Side-chain changes in a nanobody directed at the Gp138 N-terminal domain

An exposed loop offers a binder two kinds of chemistry at once: backbone groups that need precisely placed hydrogen-bond partners, and side chains that need a complementary surface. At this site on the phage protein Gp138 N-terminal domain-containing protein from Lactobacillaceae, a nanobody had to serve both needs along a loop that set methionine and leucines among charged and polar residues. All structures and effects on binding described here came from computation, not from experiment.

Target sequence: MSTNRDNDIKFFREFATQLAISINVAQLGRVVSVSADKKKADIQPMALNQSGSKRGMLLNVAVARHLQQKIRLEGESSYLDQIKKGDVAIVVFLDRSVENWGGGNSDFTLGSLRMHNVNDAVVVGVL

Starting nanobody sequence: QVQLQESGGGLVQPGGSLRLSCAASGSVHRIRNTGWYRQPPGKQREWVATIARDDHTLYADSVKGRFAISRDNAKNTVYLQMNDLKPEDTAVYYCNAVIGPDESWGQGTQVTVSS

In silico complex, binder last:
């Protein structure tokens, strides 16, 4: 019997579904600067716009917590480094506004969908 | 959507100053940050300066100490004060507004620094 495999498949399916609902657009960007506490980064999008020009700079992009600190995996002697200037960041925009989120685990309503709302952007990884 | 209108370009002698304005209209509450870019003759558009809603600013190395970006929320306008202008600052200057994964651009204003 493979009860562990069934639970793992259900967990990953639910995780992937929640991630897909949250992710609308992802971009690669070069980290130009990082705040002292590593919670914010300024990002130059690396993909050019339709006219072949650089896209607008992104300021104050939130940084996912795992990128804010050195991480030593259990049993390893070396560290995964923090986000730093020069990194290639994966930036995700939440198309639906999260401004109504209170910061906890309570449900919230979304903002307007038709006009381009202010979307939260998050650095979710570095390459 | 967001519309941007630049003004304040012109002809100036080396060492002179100009103040560019970028007036935003439409869904201005959706702007994440506003920036200035320039395209020198025969060259690619390059970034100059950007300002966020909380007045956090960032400058290209080539303009630090000479240019200052600022904003007036009451007028929905972003300014670029350009001091100690040099011939290499000659370009069409464009305003850019970032709105999530999208962006809007102004029409551009010509700045010419010539002896």
């Amino acid at each position: 019997m493979s009860t562990n495999r069934d639970n793992d498949i259900k967990f990953f399916r639910e995780f992937a579904t929640q991630l897909a609902i949250s992710i609308n657009v992802a971009q690669l960007g070069r980290v130009v600067s990082v705040s002292a506490d590593k919670k914010k980064a300024d990002i130059q999008p690396m993909a050019l716009n339709q006219s072949g020009s650089k896209r607008g700079m992104l300021l104050n992009v939130a940084v996912a917590r795992h990128l804010q600190q050195k991480i030593r995996l259990e049993g390893e002697s070396s560290y995964l480094d923090q986000i730093k200037k020069g990194d290639v960041a994966i930036v995700v925009f939440l198309d639906r506004s999260v401004e109504n989120w209170g910061g906890g685990n309570s449900d919230f309503t979304l903002g307007s969908l038709r006009m381009h709302n202010v979307n939260d952007a998050v650095v979710v990884g570095v390459l | 959507q967001v519309q941007l209108q630049e003004s304040g370009g012109g002809l100036v002698q080396p060492g002179g100053s100009l103040r560019l304005s970028c007036a935003a209209s439409g869904s201005v509450h959706r702007i994440r940050n506003t920036g200035w870019y320039r395209q020198p003759p025969g060259k690619q558009r390059e970034w100059v300066a950007t300002i966020a809603r909380d007045d956090h600013t960032l400058y290209a190395d080539s303009v630090k100490g000479r240019f200052a970006i600022s904003r007036d929320n009451a007028k929905n306008t972003v300014y670029l004060q350009m001091n100690d202008l040099k011939p290499e600052d000659t370009a069409v200057y464009y305003c850019n507004a970032v709105i999530g994964p999208d962006e809007s651009w102004g029409q551009g204003t010509q700045v010419t620094v010539s002896s």

Residues were numbered sequentially along each chain, not by an antibody scheme. In the starting model, binder R32, N33, Y37 and E103 hydrogen-bonded to the target backbone between G56 and N60, while binder W47, T50 and A52 together covered target M57 and L59. Each candidate was made from the best design so far, called the parent, and was compared with it. All changes were in the binder.

(1) Changing D to E at position 54, in CDR2, was predicted to destabilize the complex. The aspartate had formed a hydrogen bond with target N60, whereas the glutamate only grazed target N60 and V118. As the charge was the same, the extra methylene probably made the carboxylate harder to position. The starting design remained the parent.

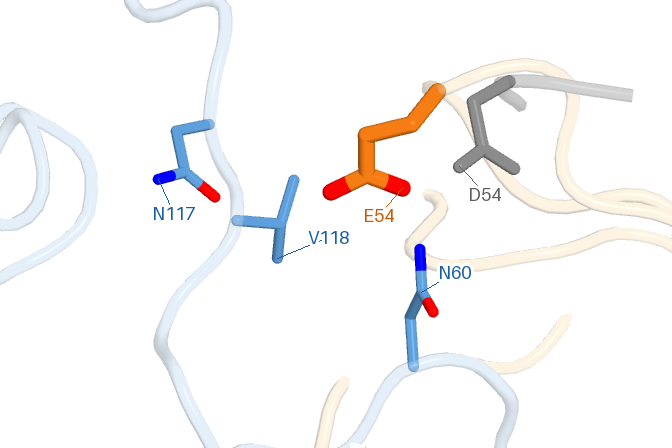
The change of D (gray) to E (orange) at binder position 54, with target N60, N117 and V118 in blue. Throughout, dashed lines are the polar contacts of just the one model drawn; the text counts only contacts that most of the models share.

(2) A candidate combining R to Q at position 53 (CDR2) with P to E at position 101 (CDR3) was predicted to diminish binding greatly. In the parent, R53 lay against target V118, and P101 rested on target F93 while its backbone hydrogen-bonded to target R55. The candidate could not be placed reliably, so its contacts were unknown. A carboxylate beside an aromatic ring may have been unfavorable, but the two changes were not separated, and both were discarded.

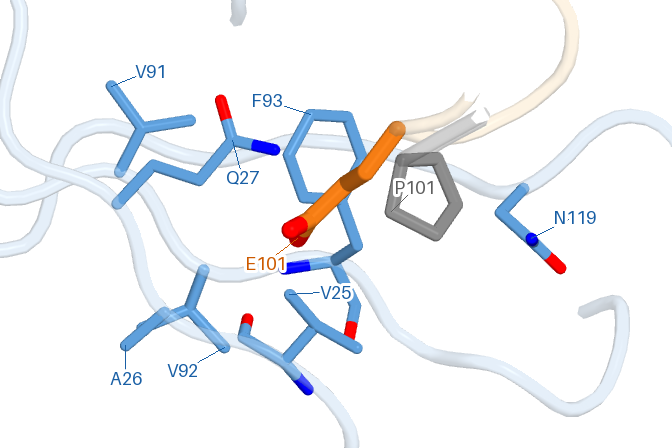
P to E at binder position 101, with the candidate laid onto the parent's pose near target Q27, F93 and N119.

(3) T to V at position 50, in CDR2, was predicted to stabilize the complex. Threonine had touched target M57 and L59, but valine touched only L59, and binder E103 lost its hydrogen bond to target N49. The contacts alone therefore did not explain the gain. Replacing a hydroxyl with a methyl plausibly suited this nonpolar patch, where shielding a polar group from water would be costly. This candidate became the parent.

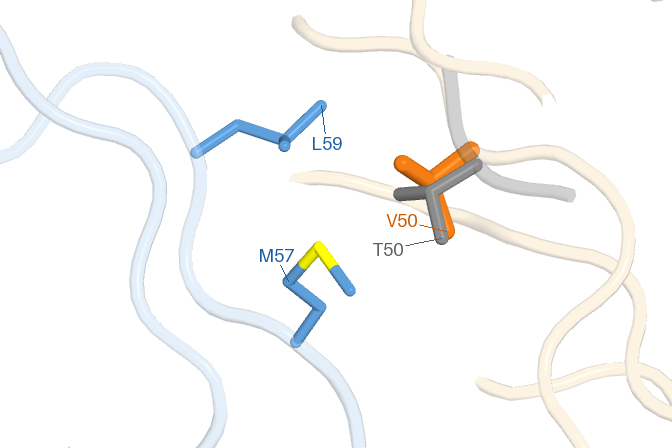
T to V at binder position 50, beside target M57 and L59.

(4) Together, V to T at position 50 and A to S at position 52, both in CDR2, were predicted to diminish binding. Both positions stayed in contact with target L59. Binder R45 also reached target S53, and the backbone of binder P101 gained a hydrogen bond to target Q27, but these additions did not compensate. The return to threonine undid the preceding improvement and could have accounted for the loss, leaving the effect of serine unresolved. The parent kept V50 and A52.

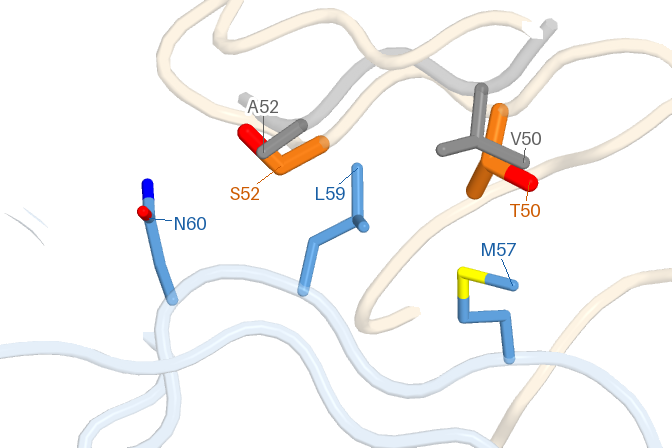
V to T at binder position 50 and A to S at position 52, with target M57, L59 and N60.

(5) I to E at position 51 and D to E at position 54, both in CDR2, were predicted to destabilize the complex severely. Either residue at position 51 only brushed target L59, while position 54 lost its hydrogen bond to target N60 and had no steady partner. Elsewhere, binder R32 lost its bond to the backbone of target N60, and binder R53 and V98 left target V118 and G56, respectively. The penalty exceeded that of E54 alone in the earlier parent. Because position 51 usually faces the nanobody core, a charge there may have disturbed the support for the binding loops. Neither change was kept.

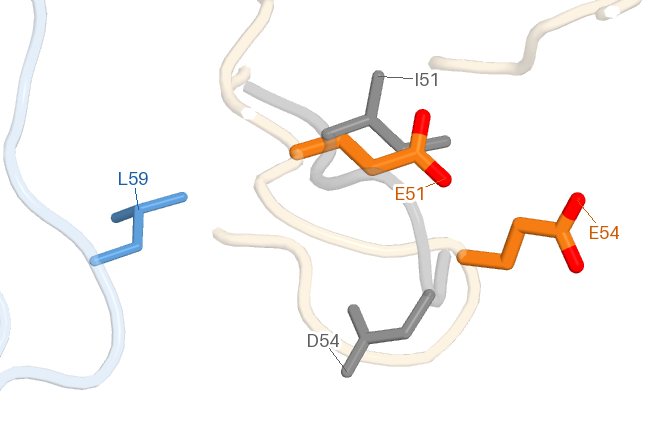
I to E at binder position 51 and D to E at position 54, with the parent laid onto the candidate's pose near target L59.

(6) A large drop in binding was predicted for N to H at position 33, in CDR1. The asparagine had hydrogen-bonded to the backbone of target M57 and L59. Histidine kept the bond to L59 and lay against target L58 and L59, but lost the bond to M57. Neighboring binder R32 also lost its bonds to the backbone of target L59 and N60, although binder V50 gained contact with target M57. The bulkier ring apparently could not reproduce the geometry of the amide, which can both donate and accept hydrogen bonds along an extended chain. N33 was retained.

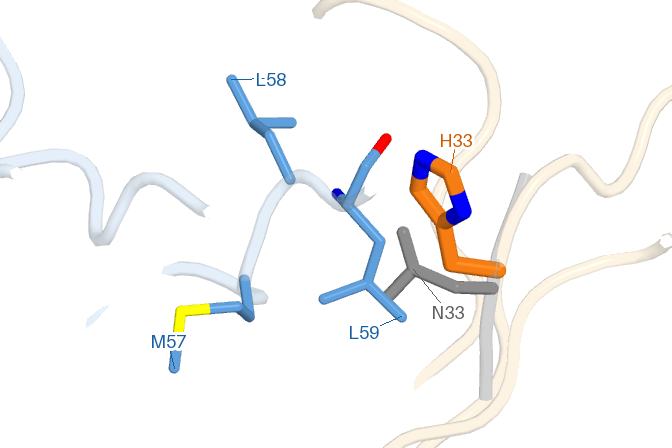
N to H at binder position 33, alongside target M57, L58 and L59.

(7) H to D at position 29, in CDR1, was predicted to leave binding essentially unchanged. The side chain traded contact with target M115 for contact with target R114, and the backbone of binder P101 gained a hydrogen bond to target Q27. Aspartate near arginine might seem attractive, but water may have screened the charges at this edge of the site. The change was not adopted.

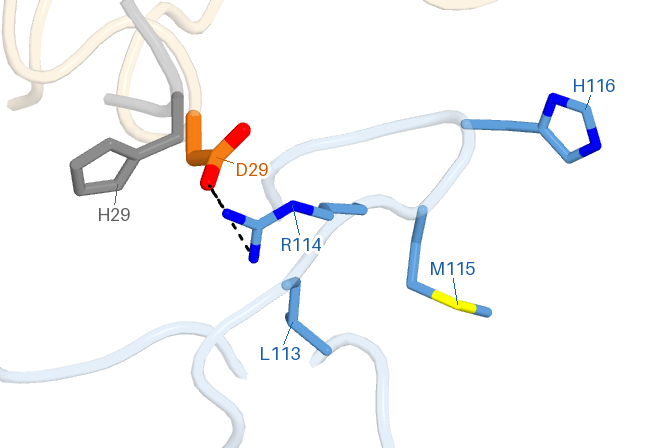
H to D at binder position 29, with target L113, R114, M115 and H116.

(8) Pairing N to H at position 33 (CDR1) with A to I at position 52 (CDR2) was predicted to destabilize the complex strongly. Both original residues had contacted target L59, with N33 also bonding to the target backbone, but no dependable pose emerged for the candidate. H33 alone had already carried a large penalty. Isoleucine failed to rescue it, and whether the larger side chain added crowding could not be determined. The parent stood.

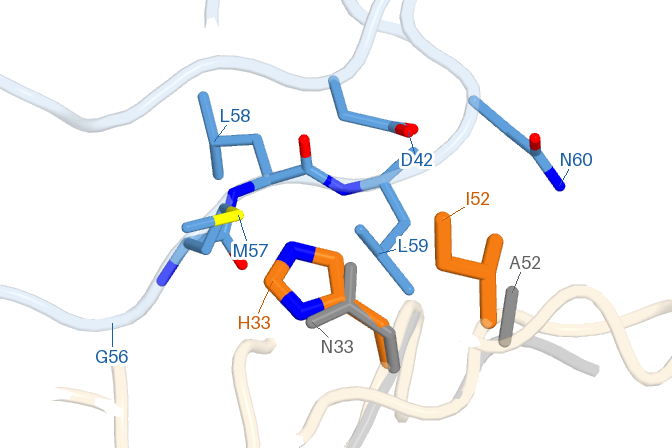
N to H at binder position 33 and A to I at position 52, with the candidate laid onto the parent's pose near target D42 and G56 through N60.

(9) V to P at position 50 (CDR2) and I to L at position 99 (CDR3) were together predicted to boost binding. Proline met both target M57 and L59, where valine had met only L59. Neither residue at position 99 contacted the target steadily. Binder framework residue W105 settled against target R55 and G56, while binder R32 and R53 ceased to pack against target V118. The compact, nonpolar proline may have fitted the patch better, or leucine may have shifted CDR3 and nearby W105, but neither change was tested alone. Both were carried forward in the new parent.

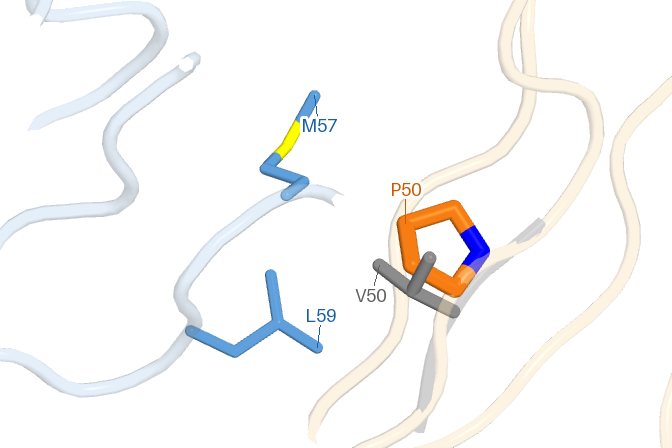
V to P at binder position 50, with target M57 and L59.

(10) The predicted stability of the complex hardly moved with I to V at position 51, in CDR2. Valine, like isoleucine, made only glancing contact with target L59, and binder R32 regained contact with target V118 without evident benefit. The position seemed to tolerate a smaller side chain that was still hydrophobic. The parent kept I51.

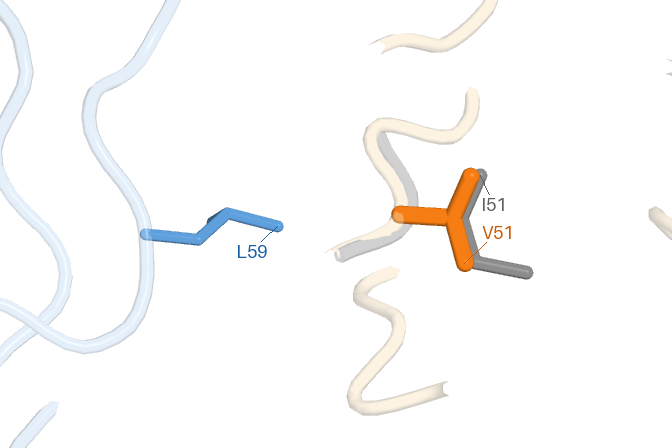
I to V at binder position 51, near target L59.

(11) H to F at position 29 (CDR1), combined with P to T at position 50 (CDR2), was predicted to diminish binding sharply. Histidine had lightly touched target R114, and phenylalanine found no lasting partner. Threonine kept contact with target L59 but lost M57. Binder W105 came away from target R55 and G56, although binder E103 recovered its hydrogen bond to target N49. The result agreed with earlier signs that a hydroxyl was disfavored at position 50, but F29 may have shared the cost. Both changes were dropped.

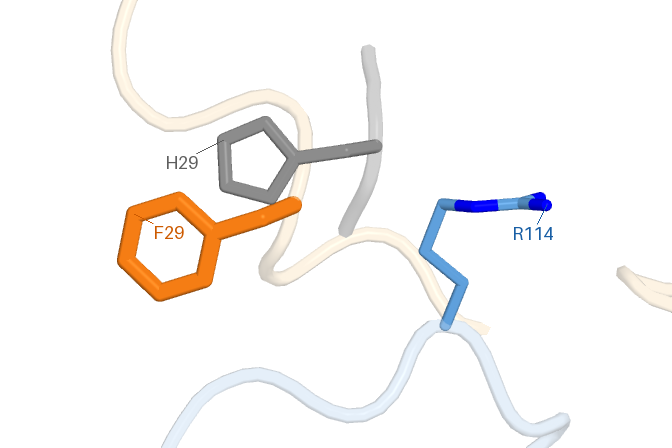
H to F at binder position 29, near target R114.

(12) R to T at position 53, in CDR2, was predicted neither to boost nor to diminish binding appreciably. In this parent the arginine no longer had a steady target contact, and threonine made none either. That probably explained why removing a long, charged side chain mattered so little. The parent was unchanged.

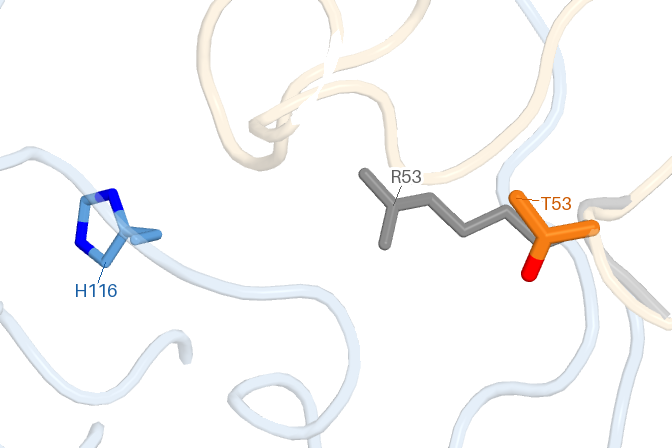
R to T at binder position 53, with target H116.

(13) With I to L at position 51, in CDR2, the complex was predicted to be about as stable as before. Both isomers merely skimmed target L59, and binder R32 again picked up contact with target V118. Taken with the valine result, this suggested that the exact shape of an aliphatic side chain was unimportant here. The change was not carried forward.

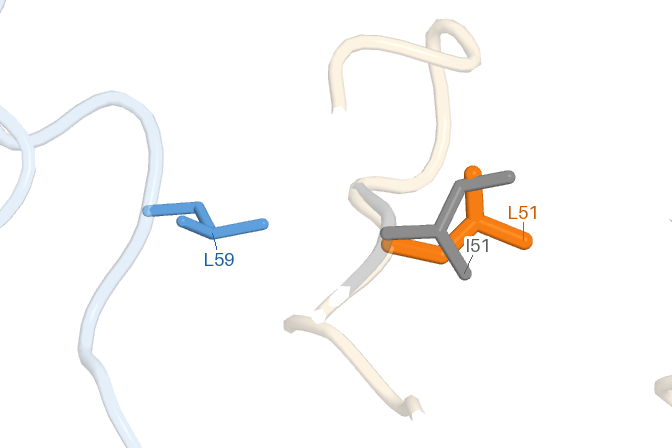
I to L at binder position 51, beside target L59.

(14) A candidate carrying N to Q at position 33 (CDR1) and L to W at position 58 (CDR2) was predicted to destabilize the complex greatly. In the parent, N33 bonded to the backbone of target M57 and L59, and binder L58 lay against target D42 and M57. The candidate's placement was too uncertain for contacts to be assigned. Glutamine may have held its amide too far out, or tryptophan may have been too bulky, and these explanations could not be distinguished. The candidate was set aside.

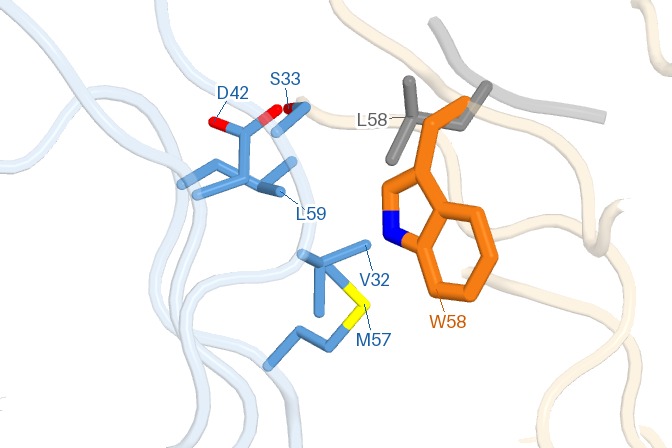
L to W at binder position 58, with target V32, S33, D42, M57 and L59.

(15) D to E at position 54 (CDR2) and P to D at position 101 (CDR3) were jointly predicted to diminish binding. This time E54 preserved the hydrogen bond to target N60. D101 still touched target F93 but lacked the proline's contact with target N24 and its backbone hydrogen bond to target R55, and binder W105 also lost contact with R55. These losses suggested that the rigid proline helped to hold CDR3 in place, although E54 had been unfavorable by itself and may have contributed. Neither change was adopted.

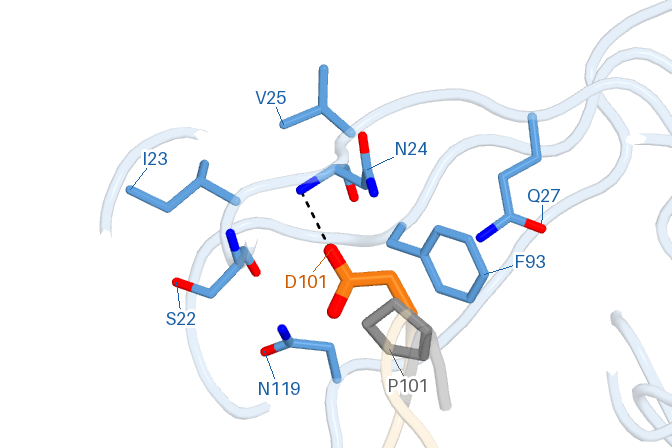
P to D at binder position 101, with target N24, Q27, F93 and N119.

The best design overall was candidate 9, which differed from the start by T to P at position 50 and I to L at position 99. It was predicted to form a more stable complex than the starting nanobody, and its interface was modelled with moderate confidence.

Final nanobody sequence: QVQLQESGGGLVQPGGSLRLSCAASGSVHRIRNTGWYRQPPGKQREWVAPIARDDHTLYADSVKGRFAISRDNAKNTVYLQMNDLKPEDTAVYYCNAVLGPDESWGQGTQVTVSS

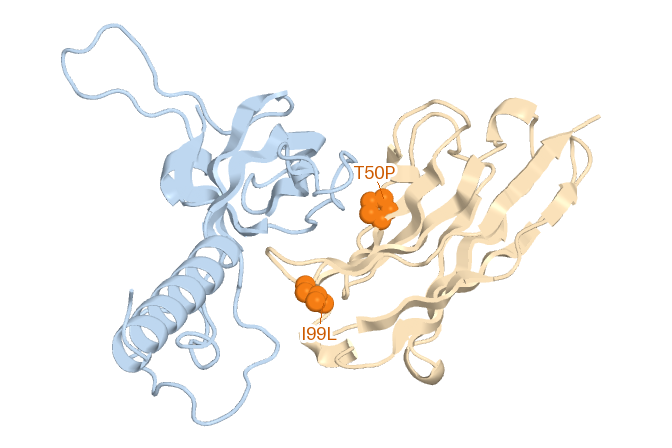
The whole final complex, with the target in pale blue, the binder in pale orange and the side chains that differ from the start as orange spheres.

Overall, the predictions favored a binder that hydrogen-bonded to the backbone of the target loop from G56 to N60 while covering its hydrophobic side chains. Binder R32, N33, Y37 and E103 supplied the backbone bonds, with the short amide of N33 clearly preferred to histidine. Binder W47, P50, A52 and L58 covered target M57 and L59, and position 50 did best with a compact nonpolar residue, either valine or, together with L99, proline. On one flank, binder D54 and H56 hydrogen-bonded to target N60 and D42, with aspartate preferred to glutamate at position 54. On the other, binder P101 met target N24 and F93, and binder V98 and W105 lay over target G56, with W105 also reaching R55. Several of these binder residues were never varied, so their roles rested on modelled contacts alone.

The predictions tolerated aspartate at binder position 29, threonine at 53, and valine or leucine at 51. They disfavored threonine at 50, glutamate at 54 and histidine at 33. Acidic residues at 51 or 101, glutamine at 33, phenylalanine at 29 and larger residues at 52 or 58 appeared only in unfavorable pairs, so the case for avoiding them was less direct.